The starting design is a 90-residue helical minibinder aimed at an HTH gntR-type domain-containing protein from Vagococcus. The target sequence shown may be just one domain of it.

Target: MRKKRVEERVYDYLKSQIDSGVIGENTKIIEADVAEALSISRSPVRGALKLLADEGYLKLAPYKGAVVESRQMTKTTYVEQLHVFELLLIQYLFQVESKGLELDYLKLAYALADLEKALKSKKGSKAKELQLIFFKELLVAQKNDYYKSLLVTILKALLKADFPELIEMRENSNLFYYHMKQMVKYLQEQKFPQGRREIRILVNSLTLAVIDQQELGATKKYEM

Starting design: RRNPRMFRLALRRLANYYLDLDAPEDVDPDEASAPLNAAFDAATTDEEAIEVAEDLYNSLDNPELKAEFRRRYRRILKIFGYDPDEVAGI

Predicted complex (target, then binder):
Amino acid sequence: MRKKRVEERVYDYLKSQIDSGVIGENTKIIEADVAEALSISRSPVRGALKLLADEGYLKLAPYKGAVVESRQMTKTTYVEQLHVFELLLIQYLFQVESKGLELDYLKLAYALADLEKALKSKKGSKAKELQLIFFKELLVAQKNDYYKSLLVTILKALLKADFPELIEMRENSNLFYYHMKQMVKYLQEQKFPQGRREIRILVNSLTLAVIDQQELGATKKYEM
Amino acid sequence: RRNPRMFRLALRRLANYYLDLDAPEDVDPDEASAPLNAAFDAATTDEEAIEVAEDLYNSLDNPELKAEFRRRYRRILKIFGYDPDEVAGI
């Protein structure tokens, strides 16, 4: 059984403080202050700060310190936010089904057509904007403004993720468009379980792309 | 192995993805996925989650989906520090 080195303990301590938000983003961490607070030398603190910087939790700064990064989307955080997004969106569709809420399928079709045009023109920034417009229209039946704003906030964060795997996927496929189009078609046909399945497939495809560097076979299904 | 929670989640996501792709259109997808998710919920070790994932693989009908599953599954094993040749039954 291996006991933790001082550097590993400092790493775990600082990471816990950053993850919990006790040390907020854009906060300066001074090497000497951490060493004093923990009653240790500065060398293991410097090592821990370097490890955290290499992992993207902070940037090393002049004068023996570091600044906590704006919460950069890690692959773990991306997958966690995808899961919450899925749960909230699936629950919304259950409410639409069970309460007989009305969606404007014509407006949804127009939003998808605009998105398709932007994707064919390779206008990535415009496509992200149109994805948000589509989701805001999809959520029109949600009367709880906080619920809607939470979904939109999570979606904005997910769309900002720039892992190489996601960039490659976006350039070689229209994954979001395909699954949202299929989902809208199923909802219009009153096939809500099949509509929810399209969301699961999209979320799982994005999760797997981030984790395992998407296999070549997946892109053939989404050619436009 | 940097993240055991992420490893078992990856296996769950992989299995659900291919279950959804392989499922007949007339089957209720929520009902079809419930036993798989219950099995993953019961899996408390990496070895148990591996078993669940490989059981799903063996139940798939479409040979192209089975081949894709196997490739991605073995890649996930490598990414999380396992040797597929020692660990995988597929």

The binder's first helix lies along a target helix, setting A10, L14, Y17 and L21 against the target's I211, L208 and I201, while its R13 reaches the target's H83, E86 and N204. At one end, the binder's D20 and D30 meet a cluster of target arginines, R196, R197 and R200. At the other, R72 and R75 on the binder's fourth helix meet the target's D212. All structures and outcomes here come from computation rather than experiment. Each new design is compared with the best so far, the working design.

Would you keep the P29E variant or drop it? Drop it; predicted binding suffers. In the binder's second helix, proline rests against the target's P193 and R197. Glutamate trades the P193 contact for R200 but forms no salt bridge with either arginine. The compact ring probably fits this spot better than a flexible acid.

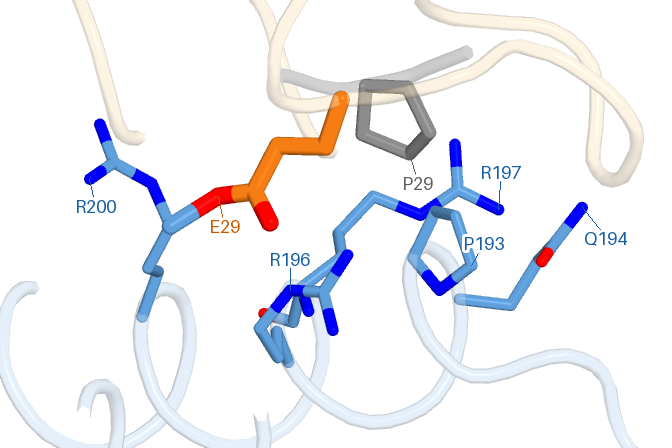
P29E beside the target's P193, R197 and R200, with the old side chain gray, the new one orange and target residues blue. Dashes in these pictures mark polar contacts in a single prediction; the text goes by what most predictions agree on, which may be fewer bonds.

Is E25D tolerated without loss of affinity? Yes, and predicted affinity even improves, making this the working design. The binder's loop glutamate has a backbone hydrogen bond to the target's Q194, which the shorter aspartate only grazes. Elsewhere, the binder's R75 gains contact with the target's E215, but the local contacts don't explain the improvement.

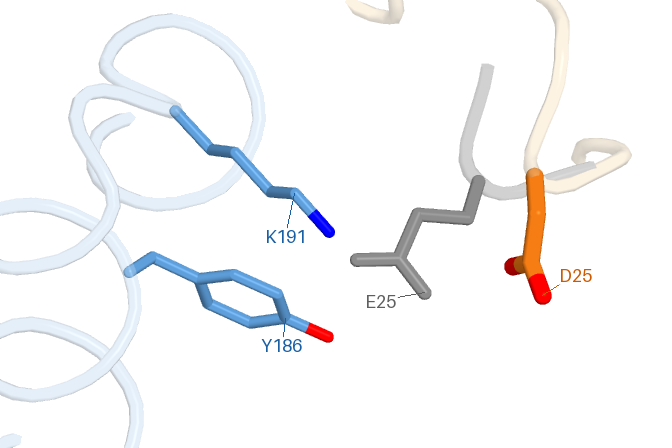
E25D with the target's Y186 and K191.

Any binding penalty from L9Y+A10M+L14Y+I79V? None is predicted, and no bonus either, so the working design stands. On the binder's first helix, Y9 gains a hydrogen bond to the target's H83, M10 reaches T207 as well as I211, and Y14 still lies against L208. On the fourth, the smaller V79 gives up the target's D212, Q214 and E215, and R75 loses a salt bridge to E215. Gains and losses may cancel.

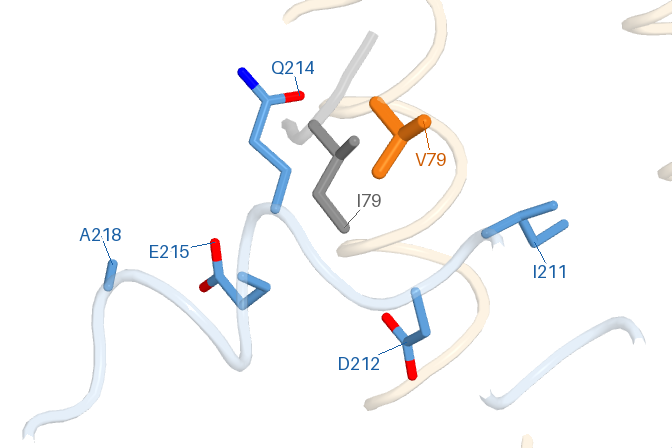
I79V near the target's I211, D212, Q214 and E215.

Does L21P earn a place? No; modelled binding suffers badly. The binder's leucine covers the target's I201, whereas proline merely brushes R197. The binder's Y17 also loses I201 and S205, and its D20 loses the salt bridge to R200. Proline cannot donate a backbone hydrogen bond, so it likely distorts this end of the first helix.

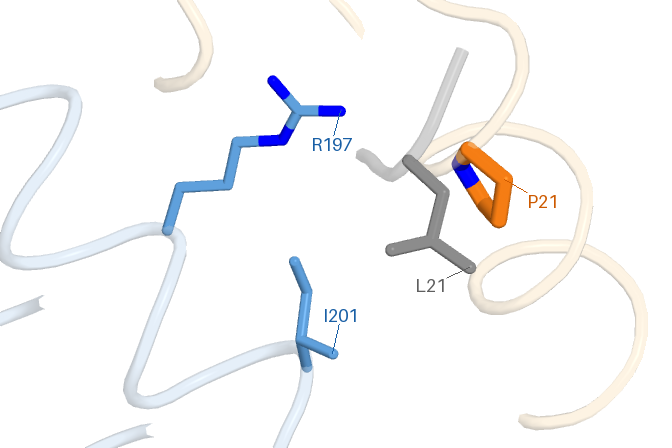
L21P beside the target's R197 and I201.

Can the binder take A23V without losing affinity? Yes, and computed affinity rises, so the mutation joins the working design. This loop position goes from scarcely reaching the target's R197 to making a backbone hydrogen bond with it. Since the bond uses the main chain, valine may help by positioning the loop. Meanwhile, the binder's R75 and I79 let go of the target's E215, and R75 picks up Q214.

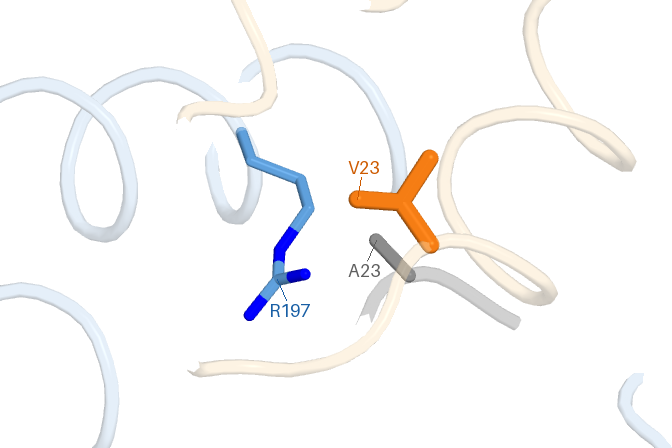
A23V next to the target's R197.

Is there a binding cost to K78R? None is expected, but no gain either, and lysine stays. It sits on the binder's fourth helix with no lasting target contact, and arginine only skims the target's T219. Exchanging one positive side chain for another at the fringe seems to matter little.

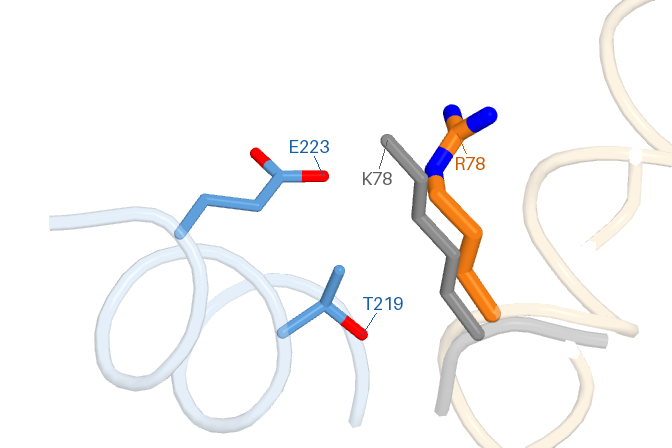
K78R with the target's T219 and E223.

Would you keep or drop N16V+Y17L+S33V+F69A? Keep it; predicted binding improves, and this becomes the working design. On the binder's first helix, L17 retains tyrosine's contacts with the target's I201, N204 and L208, shedding only S205. The binder's V16 and V33 barely reach the target, and position 69 stays out of contact. Leucine plausibly suits this mostly greasy patch, and the others might affect the binder's own fold, but no single mutation can take the credit.

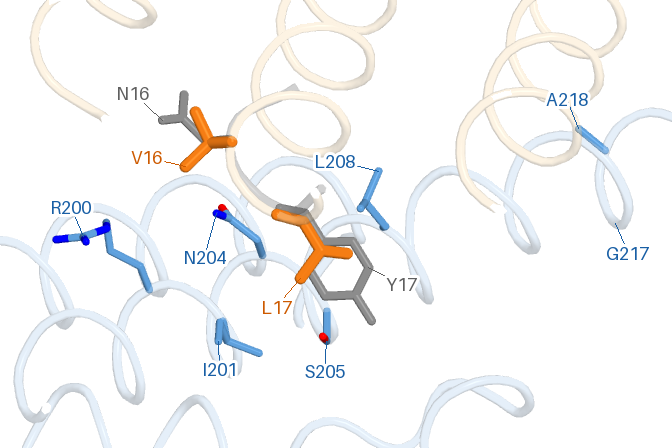
Y17L and N16V facing the target's R200, I201, N204, S205 and L208.

Is D30T tolerated? No, the model has it losing affinity, so aspartate stays. From the binder's second helix, D30 forms salt bridges with the target's R196 and R200 and leans on P193. Neutral threonine loses both bridges and most of the P193 contact. New contacts from the binder's V16 and D25 apparently cannot replace that charge pairing.

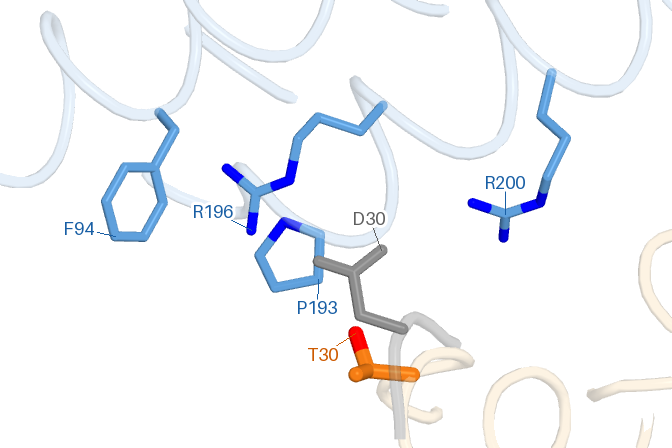
D30T among the target's P193, R196 and R200.

Any penalty from R1G+L14M+L17T+V33R? Yes, a large predicted one, and the set is discarded. The binder's position 1 is out of contact either way, and M14 still meets the target's L208. However, the small, polar T17 loses I201 and hardly reaches N204 or L208, while R33 puts a positive charge beside the target's R200. Lost packing and repulsion are both plausible causes, though this design cannot separate them.

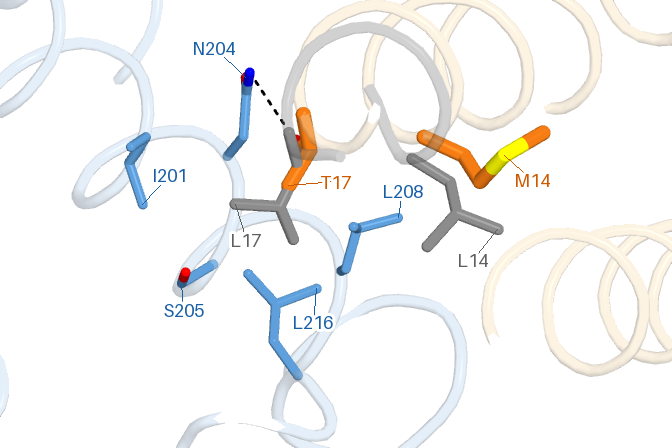
L17T and L14M opposite the target's I201, N204, L208 and L216.

Keep L17I, or let it go? Let it go; computed binding weakens. Of leucine's three target partners, isoleucine keeps N204 and loses I201 and L208. The binder's L21 also slips off I201, and its R72 loses the salt bridge to D212. The two side chains are equal in size, so shape is the likely issue: isoleucine, like threonine, branches right next to the backbone.

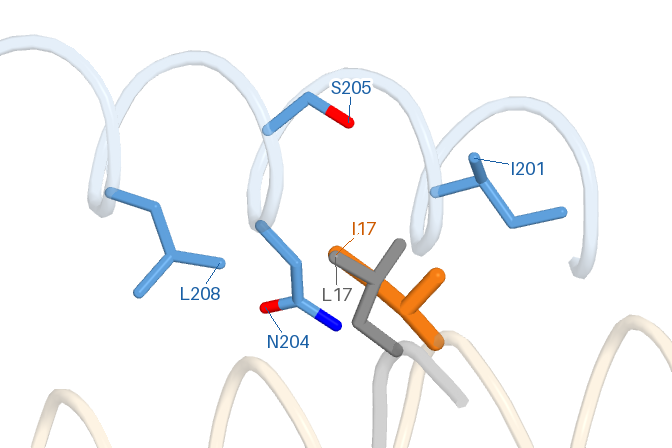
L17I against the target's I201, N204 and L208.

Does affinity survive D20A+P29V+V33I+R75P? No, it is predicted to fall sharply, and none of these is kept. The binder's A20 gives up the salt bridge to the target's R200, V29 loses P193 and Q194, and P75 removes a salt bridge to D212 while putting proline into a helix. The binder's I33 gains contact with R200 and its D28 pairs with R196, but these seem too little to offset damage at both ends of the interface.

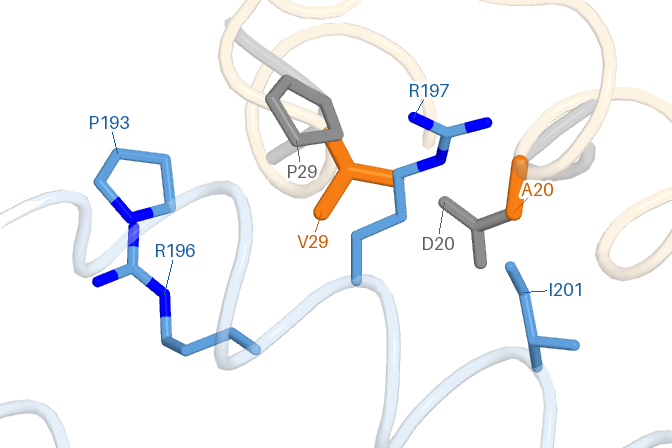
P29V and D20A near the target's P193, R196, R197 and I201, with the old binder laid onto the new pose.

Does Y73L carry a binding penalty? Neither penalty nor bonus is predicted, so tyrosine remains. At this position on the binder's fourth helix, neither side chain holds a contact with the target. The nearby R75 gains a hydrogen bond to the backbone of the target's D212, with no apparent payoff.

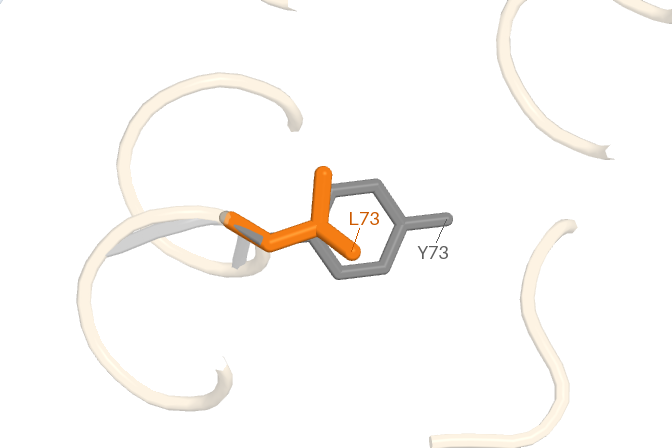
Y73L, with the old binder laid onto the new pose and no target residue close enough to draw.

Would you hold on to M6I+L9F+D20Y+P29V? No; modelled binding is far worse. The binder's F9 gains the target's V79, T207 and I211, but I6 loses I211 and V29 again keeps only R197. Y20 makes a backbone hydrogen bond to R197 but cannot form a salt bridge with R200. The whole binder shifts, and its R13 loses the target's H83 and E86. The added bulk may push it out of place, though the blame cannot be pinned on one mutation.

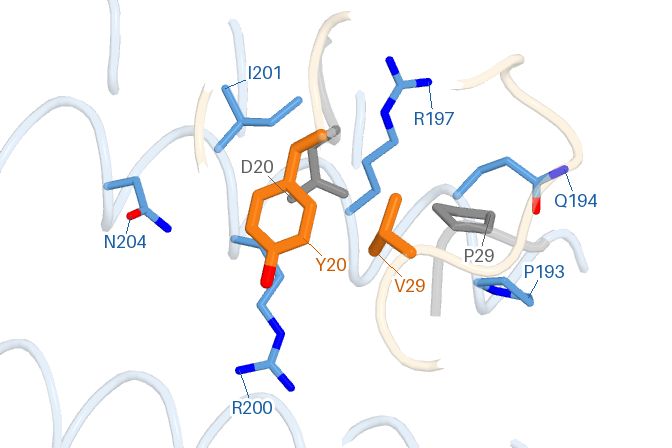
D20Y and P29V with the target's P193, Q194, R197, R200 and I201.

Is A10W+R13Q+R72Y+F80I tolerated without loss of affinity? No, expected affinity drops, and the working design is unchanged. The binder's Q13 still touches the target's N204 and T207 but lacks arginine's hydrogen bonds and its salt bridge to E86. Y72 replaces a salt bridge to the target's D212 with packing on D212 and L208. W10 keeps the I211 contact, I80 loses it, and the binder shifts. Removing two charge pairs is a plausible contributor.

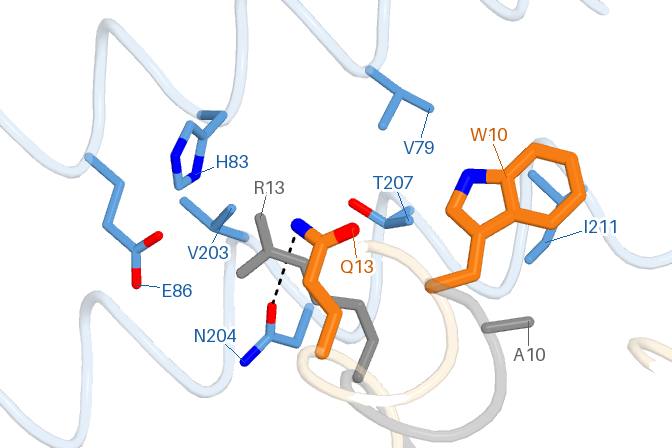
R13Q and A10W near the target's H83, E86, N204, T207 and I211.

Any binding penalty from N3D? None in the prediction, and no benefit, so it is not adopted. This loop residue near the binder's N-terminus makes no stable target contact in either form, which probably leaves the new charge with little to act on.

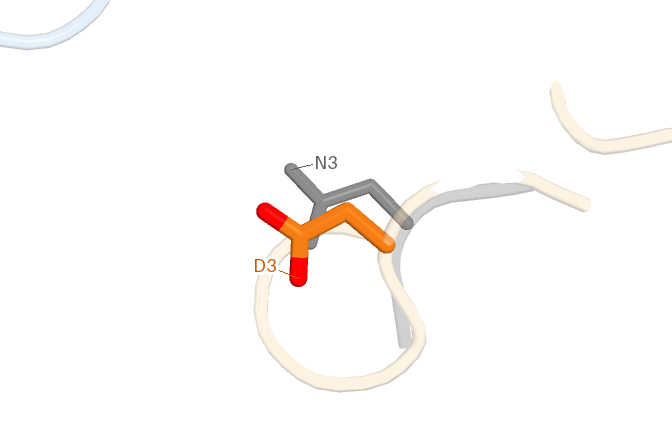
N3D, with no target residue near enough to be drawn.

Would you keep I79V on its own or drop it? Either way; predicted binding doesn't shift, and the working design retains isoleucine. Valine loses this fourth-helix contact with the target's D212. Elsewhere, the binder's R72 meets the target's E215, and its E68 comes near that same negative charge. As in the earlier combination containing I79V, the lost contact appears dispensable.

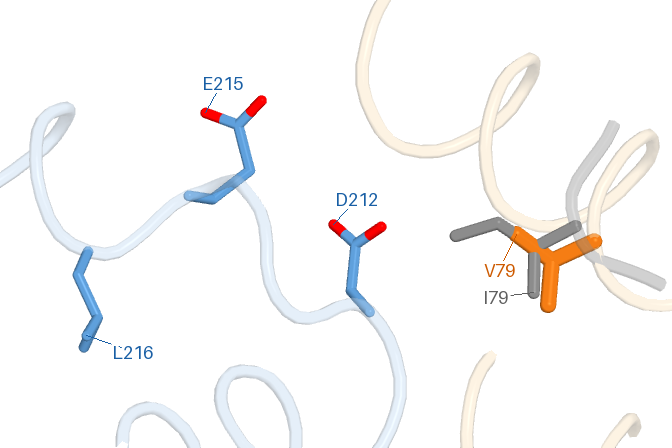
I79V near the target's D212, E215 and L216.

The best design overall carries E25D, A23V and N16V+Y17L+S33V+F69A. It is predicted to bind far better than the starting design, with a confidently modelled interface.

Final design: RRNPRMFRLALRRLAVLYLDLDVPDDVDPDEAVAPLNAAFDAATTDEEAIEVAEDLYNSLDNPELKAEARRRYRRILKIFGYDPDEVAGI

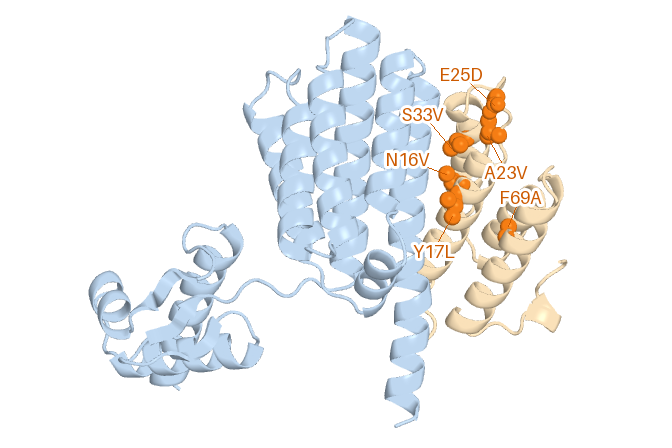
The final complex, with the target pale blue, the binder pale orange and side chains that differ from the start as orange spheres.

For this target, the predictions favor a hydrophobic stripe with matching charges at each end. The binder's L14, L17 and L21 cover the target's I201 and L208, while its M6, A10 and F80 gather around I211. Shape counts at position 17, where leucine fares better than isoleucine.

Facing the target's R196 and R200, the models favor aspartate at binder position 30, with proline beside it at 29 against P193. They also support acidic D20, and arginines at binder positions 13, 72 and 75 to meet the target's E86 and D212, although these were changed only in combinations. In the loop, V23 and D25 each improve predicted binding, while positions 3, 73, 78 and 79 accept the substitutions tried.

The predictions argue against proline at binder position 21, against giving up established salt bridges for extra packing and, more tentatively, against placing a positive charge beside the target's R200.